Scientist: How does a nanobody grip a surface that mixes charged side chains with hydrophobic patches across strands and loops? The target is a cupin type-2 domain-containing protein from Rhodospirillales.

Target: MVRRHVISQTEHAVVTGWHVLPGQGLEPHRHPEGQDTWVVLAGEADYLMGGGKSRKIKTGDIAIATTGQVHGARNTGTSPFIFVSTVTPADAGVEPGEN

Starting nanobody: QVQLQESGGGLVQAGGSLRLSCAASGGTVSNLNMAWFRQAPGKAREFAAGISGGSGRTDYEDSVKGRFTISRDNAKNTMYLQMNSLKPEDTAVYYCAATDYYTGGALGLSFFYDYWGKGTQVTVSS

Folding the sequences together gives this model.
């Protein structure tokens, strides 16, 4: 199970640190009323984009899921994948993504 | 610190019924978003049923709709899953999960749940 640490929550944004061990991931999901910006701090993972599409993301990368875009992650590597997520606005909502 | 303990699992014939219980301590079931997830052998863990804190809105995975009912008893601080018309494909370890974090109505996303039970085995024989 992934570890989640809320760093800050205001009406403008929720900033969350995520720690994803090898073999773990975040299910595909989307924000119907906002967007989610990930900044990768360590490791690498498959960034899931829905429809069976994915790409590698790694330390230093920034990935942005805009309104309604499906996103998720799977750590297929051998080290922890760590990123900071900023969801804007805080009440952006969240829904399961279709694959 | 919320702690969750599942019970009520076992072996049952197809078409039978079981009721799973999730007893909570260190938190109040009426204030928590809670869910049942299940994991069959060789498969990823999947959402089965969820109930929101406060309003008690429920949601179900399509394959269990009409057969499973999630509920809570606030006096006993316990969540339940009534499982009717059981099928062999319902065989799995069932996990109780909870969070006081706002999920935005997405009860089925496992990464939002902070508290997990150890699981109870349900086996449905044909």
């Amino acid at each position: 199970m992934v570890r989640r640490h809320v760093i800050s929550q205001t009406e403008h944004a929720v900033v969350t640190g995520w720690h994803v061990l090898p073999g773990q991931g975040l299910e595909p999901h989307r924000h119907p009323e906002g967007q989610d910006t990930w900044v990768v701090l360590a490791g690498e993972a498959d960034y899931l984009m829905g429809g069976g599409k994915s790409r590698k993301i790694k330390t230093g990368d920034i990935a942005i899921a805009t309104t309604g875009q499906v996103h998720g992650a799977r750590n297929t590597g051998t080290s922890p994948f760590i990123f900071v997520s900023t969801v804007t606005p805080a009440d952006a909502g969240v829904e399961p993504g279709e694959n | 610190q919320v702690q969750l303990q599942e019970s009520g699992g076992g072996l049952v014939q197809a078409g039978g019924s079981l009721r799973l219980s999730c007893a909570a301590s260190g938190g109040t079931v009426s204030n928590l978003n809670m869910a049942w997830f299940r994991q069959a052998p060789g498969k990823a863990r999947e959402f089965a049923a969820g109930i929101s804190g406060g309003s008690g809105r429920t949601d179900y995975e399509d394959s269990v709709k009409g057969r499973f009912t999630i509920s809570r008893d606030n006096a006993k601080n316990t969540m339940y899953l009534q499982m009717n018309s059981l099928k062999p494909e319902d065989t799995a370890v069932y996990y109780c999960a909870a969070t006081d974090y706002y999920t935005g109505g997405a009860l089925g996303l496992s990464f939002f749940y902070d508290y997990w039970g150890k699981g109870t085995q349900v086996t449905v024989s044909s």

Colleague: Every structure and outcome here is computed rather than measured. Numbering runs sequentially along each chain. The nanobody mainly uses its CDR3 loop, where all swaps lie unless noted. Each step is compared with the reference, the best design so far.

Scientist: Take Ala106→Ile, Phe112→Gln and Tyr113→Trp. The alanine rests on target Val94, Glu95 and Pro96, the phenylalanine contacts Val94 and Arg4, and the tyrosine grazes Arg4. What is the impact on binding?

Colleague: Strongly negative, the prediction says. No reliable pose emerges, perhaps because isoleucine crowds the target loop or glutamine sacrifices hydrophobic contact.

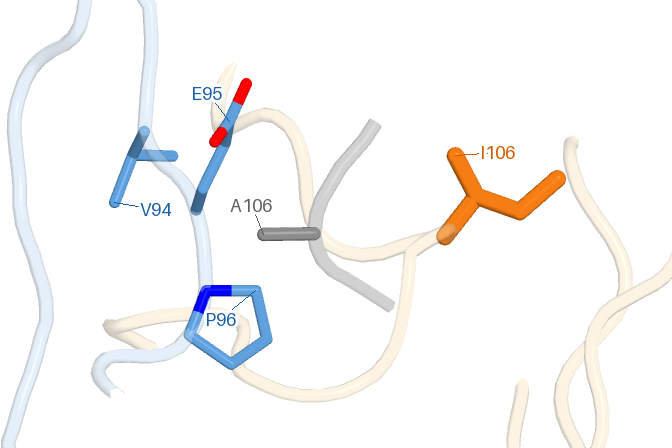
Ala106→Ile overlaid on the reference pose, old side chain gray and new orange, with target Val94, Glu95 and Pro96 blue. Only one of the repeated predictions is pictured each time, with dashes for its possible hydrogen bonds; the description keeps to bonds found in a majority of the models.

Scientist: Tyr101→Asp and Leu109→Ala alter residues lying against target Arg4 and Val6, and His29 and Pro96, respectively. What happens to complex formation?

Colleague: It is predicted to be heavily disfavoured, with no dependable placement. Both swaps probably remove useful packing surface.

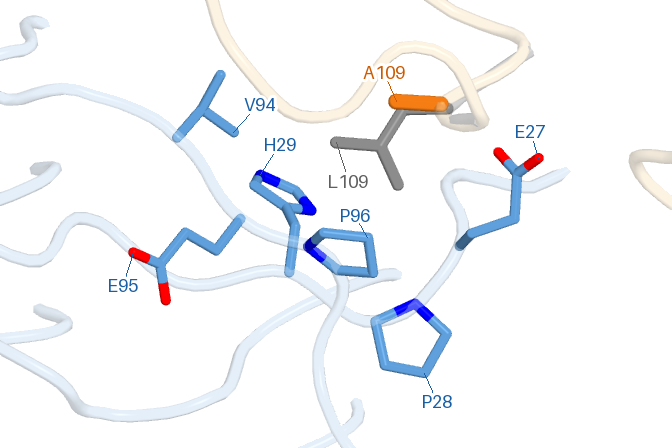
Leu109→Ala overlaid near target His29 and Pro96.

Scientist: Classify Ala106→Gly, Gly108→Gln and Phe112→Met. Gly108 skims target Glu27, while the other two both touch Val94.

Colleague: Affinity-enhancing, as modelled, so all three enter the reference. Gly106 forms a backbone-to-backbone hydrogen bond with target Val94, and Gln108 meets Pro96. These gains may outweigh looser contact at Met112 and the loss of Tyr101's and Phe111's contacts with target Arg4.

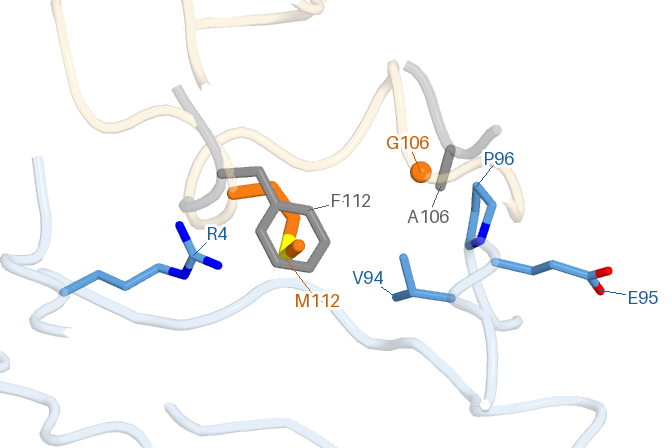
Ala106→Gly and Phe112→Met with target Arg4, Val94 and Pro96.

Scientist: Evaluate Ser110→Lys, Phe111→Trp and Met112→Glu. The serine hydrogen-bonds to target Glu27, the phenylalanine nestles among Trp18, Leu26, Glu27 and His29, and the methionine brushes Arg4 and Val94.

Colleague: A much worse predicted binder, without a credible pose. The new charges look complementary, but larger side chains may not fit.

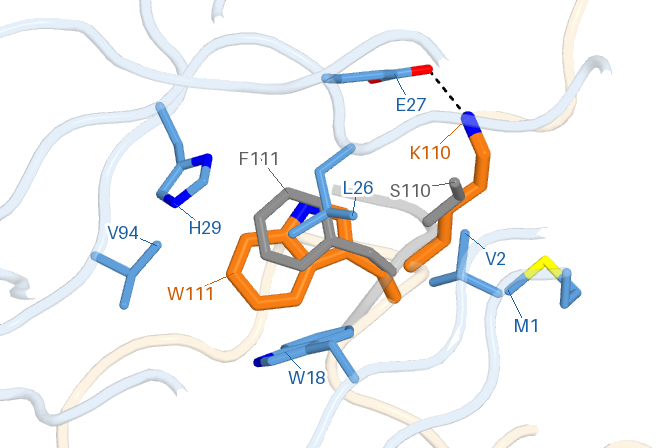
Phe111→Trp and Ser110→Lys with target Trp18, Glu27 and His29.

Scientist: How would you describe the impact of Phe111→Met and Met112→Asn, at that same target Trp18 pocket and beside Arg4?

Colleague: Very negative, most likely. The model cannot place the nanobody confidently. Losing the ring, adding polarity beside it, or both could be responsible.

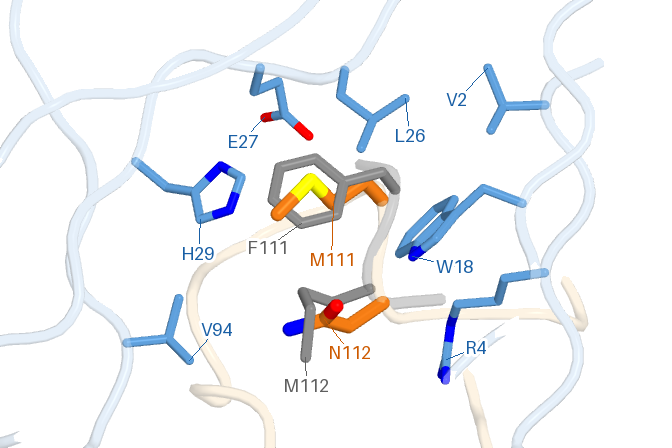
Phe111→Met and Met112→Asn with target Arg4, Trp18 and Val94.

Scientist: Predict the outcome of Phe111→Met alone in that pocket.

Colleague: Complex formation is predicted to be disfavoured, though less severely, implicating Asn112 in the larger drop. Met111 keeps the pocket contacts and adds a backbone hydrogen bond with target Glu27, while Leu109 reaches target Glu27 and Glu95. Still, a flat ring presumably fits better.

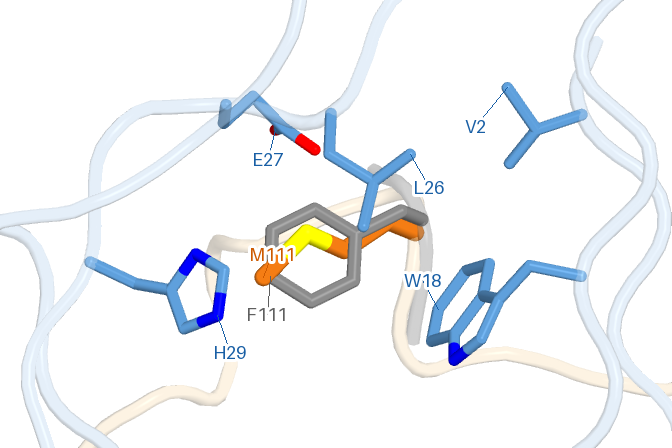
Phe111→Met with target Trp18, Leu26, Glu27 and His29.

Scientist: Classify Gly106→Ala with Ser110→Arg, replacing the hydrogen-bond partners of target Val94 and Glu27.

Colleague: Sharply affinity-reducing in the prediction, with no settled pose. The starting design accommodates Ala106, so suspicion falls on the bulky arginine.

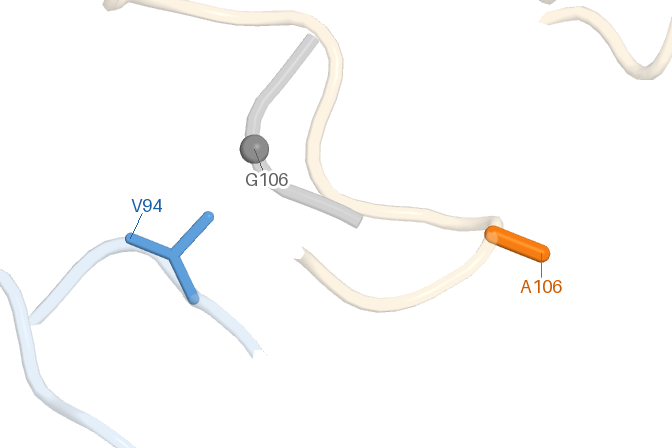
Gly106→Ala overlaid near target Val94.

Scientist: Tyr102→Asp removes a ring that only grazes target Val94. Better binder, worse or equivalent?

Colleague: Better, as computed, and it joins the reference. Asp102 makes no lasting contact, but binder Thr99 now hydrogen-bonds to target Arg4, and Tyr101 gains packing against Arg4 and Val6. The benefit seems indirect, perhaps through loop shape.

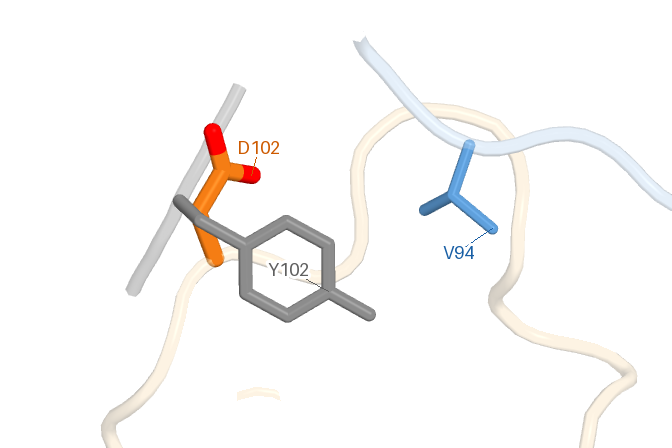
Tyr102→Asp with target Val94.

Scientist: What impact does Phe111→Glu have, replacing the ring against target Trp18 and Leu26?

Colleague: Severely negative, most likely. No convincing complex appears, plausibly because a carboxylate is costly to bury, especially beside target Glu27.

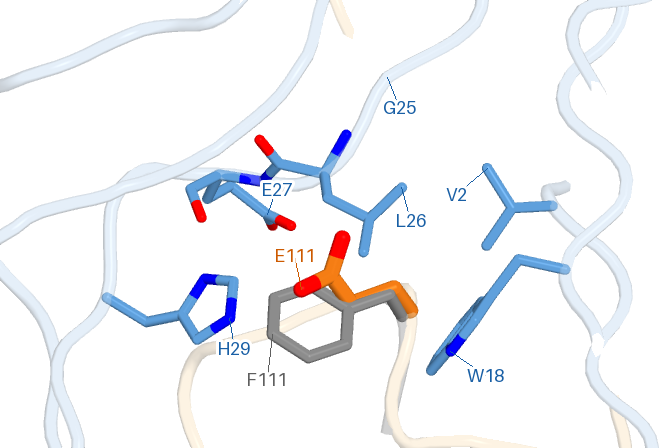
Phe111→Glu overlaid near target Trp18, Leu26 and Glu27.

Scientist: Predict the outcome of Tyr101→Arg, Leu109→Lys and Asp114→Glu. The tyrosine covers target Arg4 and Val6, the leucine meets His29 and Pro96, and the aspartate forms a salt bridge with Arg4.

Colleague: Complex formation is expected to be strongly disfavoured, and the pose is uncertain. Arg101 may repel target Arg4, while lysine brings charge into a hydrophobic contact.

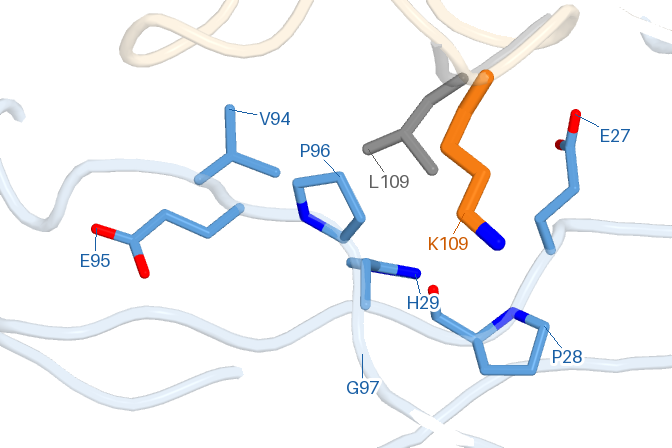
Leu109→Lys overlaid near target His29 and Pro96.

Scientist: Classify Tyr101→Phe, Gly106→Ser and Ser110→Leu, whose current target partners include Arg4, Val94 and Glu27, respectively.

Colleague: Greatly affinity-reducing, as modelled. Packing expands: Phe101 adds target Gln9, Ser106 adds Glu95 and Pro96, and Leu110 adds Met1. But position 110 keeps only its backbone hydrogen bond to target Glu27, and binder Gly105 loses its bond to Val94. Those lost bonds may matter more.

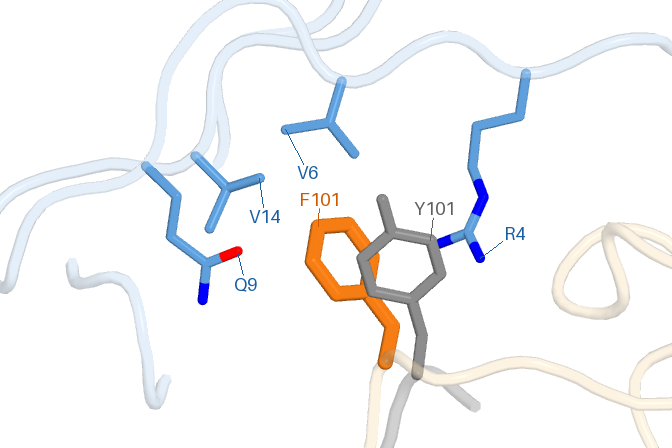
Tyr101→Phe with target Arg4, Val6 and Gln9.

Scientist: Evaluate Thr99→Gln, Leu109→Arg and Phe111→Glu. The threonine hydrogen-bonds to target Arg4, and the others flank His29.

Colleague: A far worse predicted binder, with no trustworthy pose. Glu111 alone already causes a large drop, so the other swaps cannot be judged.

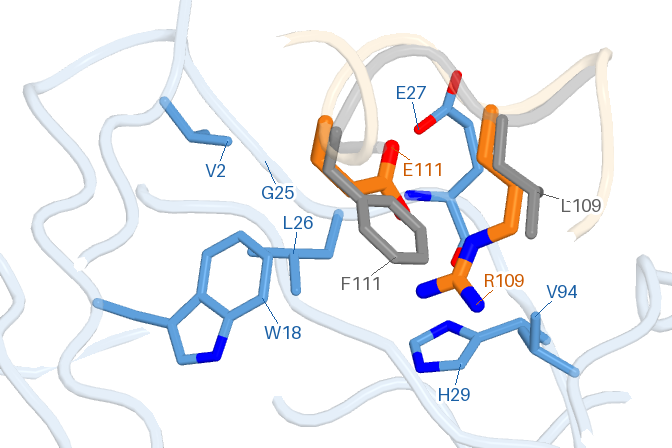
Leu109→Arg and Phe111→Glu overlaid near target Trp18, Glu27 and His29.

Scientist: Describe the impact of Tyr101→Leu, Gly105→Tyr and Ser110→Tyr. These positions touch target Arg4 and Val6, the Val94 backbone, and Glu27, respectively.

Colleague: Very negative, most likely. The placement is unresolved; large rings may obstruct the close approach that glycine and serine allow.

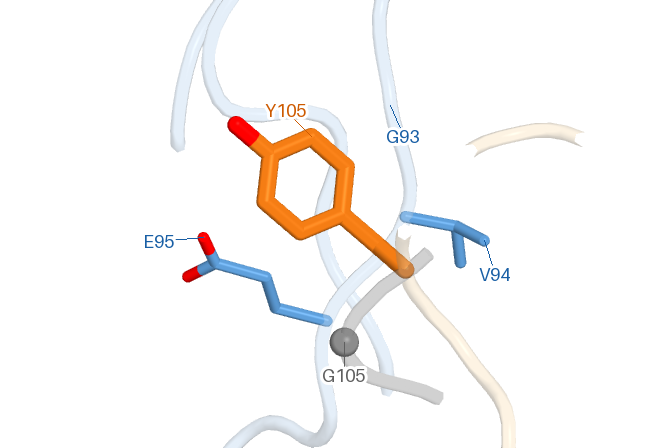
Gly105→Tyr with target Gly93, Val94 and Glu95.

Scientist: What do Phe111→Tyr, Met112→Glu and Asp114→Gln do to complex formation? The ring occupies the target's Trp18 pocket, and the others now both bond with Arg4.

Colleague: It is predicted to be greatly disfavoured, without a clear pose. Glutamine cannot keep the salt bridge, and the added hydroxyl and carboxylate may suit their surroundings poorly.

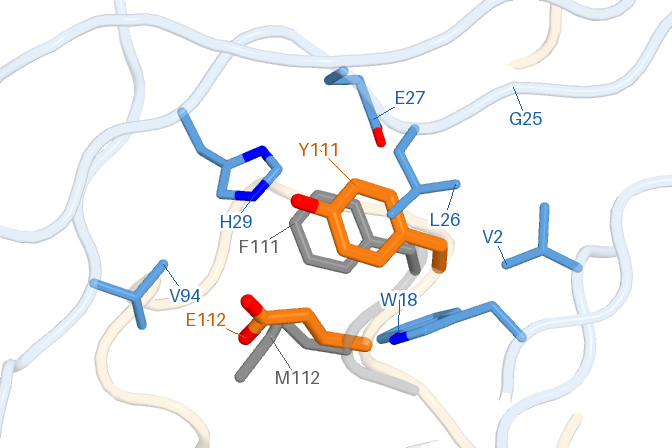
Phe111→Tyr and Met112→Glu overlaid near target Trp18, Glu27 and Val94.

Scientist: Classify Gly104→Lys, Leu109→Phe and Phe111→Tyr. The glycine skims target Val94, while the others lean on His29.

Colleague: Strongly affinity-reducing, by prediction. No reliable interface emerges, and since every swap adds bulk, crowding is plausible.

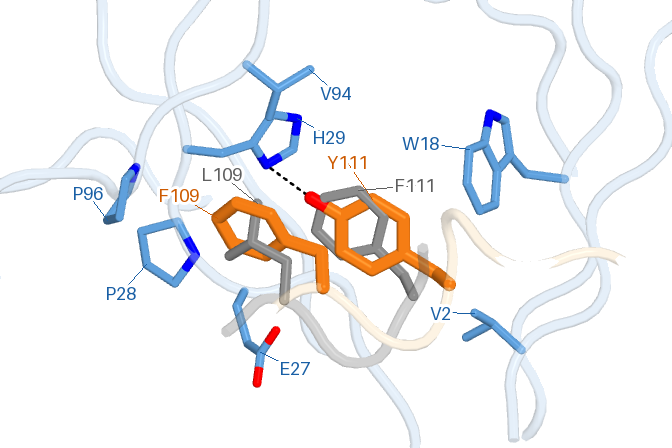
Phe111→Tyr and Leu109→Phe with target Trp18, His29 and Pro96.

Scientist: Evaluate Ser30→Arg, in CDR1, with Thr103→Ile. The serine has no persistent target contact, and the threonine brushes target Val94.

Colleague: A better predicted binder, so both enter the reference. Arg30 still lacks a steady partner and Ile103 only brushes target Val94, leaving the gain unexplained by contacts.

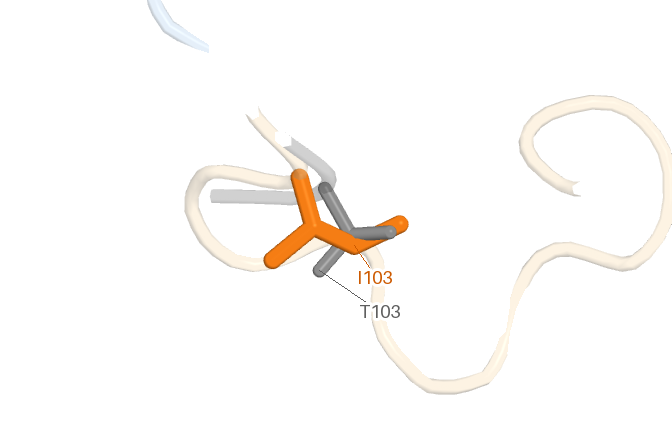
Thr103→Ile, with no target residue near enough to draw.

Scientist: What is the impact of Phe111→Asp, at the contact with target Trp18, Leu26, Glu27 and His29?

Colleague: Strongly negative, most likely, with no dependable pose. Like glutamate, aspartate probably trades aromatic packing for an unwelcome charge.

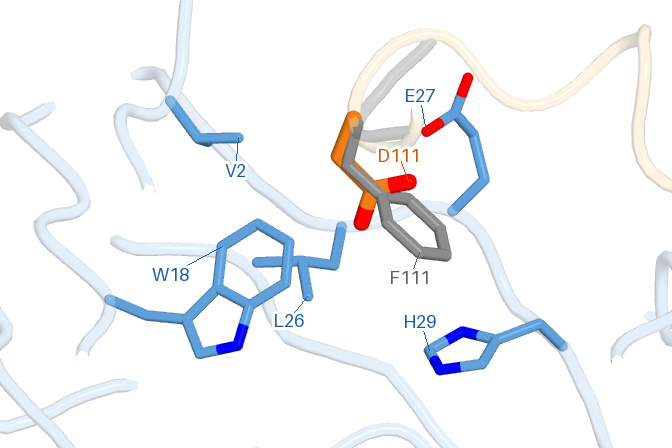
Phe111→Asp overlaid near target Trp18, Leu26 and Glu27.

Scientist: Predict the outcome of Gly104→Phe, Leu109→Lys and Met112→Gln. The glycine grazes target Val94, the leucine sits against His29 and Pro96, and the methionine contacts Arg4 and Val94.

Colleague: Complex formation is predicted to be heavily disfavoured. The arrangement is uncertain, possibly because two hydrophobic contacts turn polar.

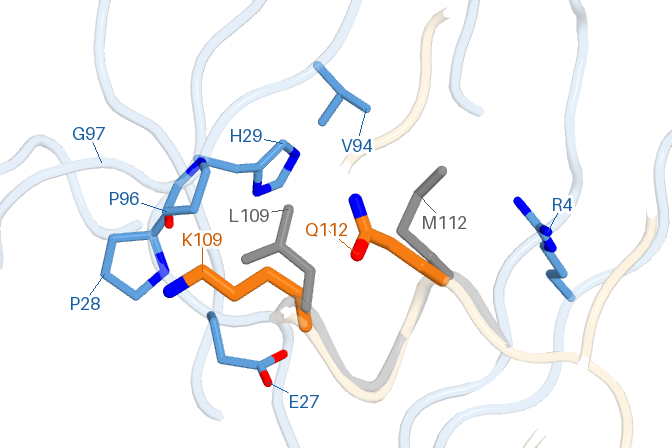
Leu109→Lys and Met112→Gln overlaid near target Arg4, His29, Val94 and Pro96.

Scientist: Which design comes out best overall?

Colleague: The one carrying Ser30→Arg, Tyr102→Asp, Thr103→Ile, Ala106→Gly, Gly108→Gln and Phe112→Met. It is predicted to be far better than the start, with a confidently modelled interface.

Final nanobody: QVQLQESGGGLVQAGGSLRLSCAASGGTVRNLNMAWFRQAPGKAREFAAGISGGSGRTDYEDSVKGRFTISRDNAKNTMYLQMNSLKPEDTAVYYCAATDYDIGGGLQLSFMYDYWGKGTQVTVSS

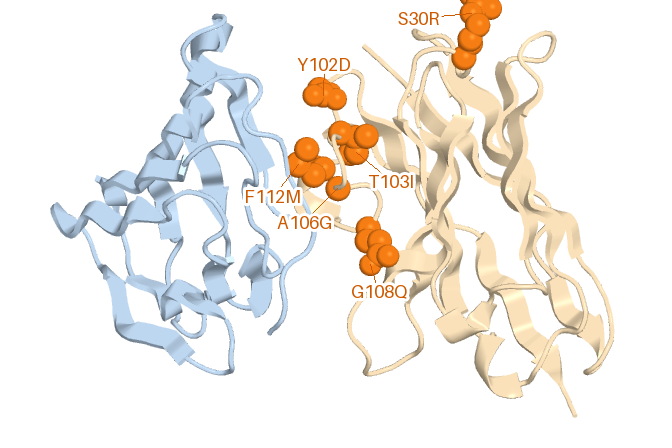
The final complex, target pale blue and binder pale orange, with changed side chains as orange spheres.

Scientist: So what does this target want from a binder?

Colleague: The predictions favour Phe111 against target Trp18, Leu26, Glu27 and His29; methionine there is worse, and acids far worse. They also favour hydrophobic Leu109 against target His29 and Pro96, small polar Ser110 bonding to Glu27, and glycines at 105 and 106 pairing with the Val94 backbone. Binder Thr99, Tyr101 and Asp114 offer target Arg4 a hydrogen bond, a ring and a negative charge. Met112 covers target Val94, Gln108 meets Pro96, and framework Arg45 and Trp116 rest on target Met1.

The predictions discourage bulk at 110, charge at 109 and polar side chains at 112, though those lessons rest on combined swaps. They favour preserving binder residues 109 to 111 and adjusting the loop around them.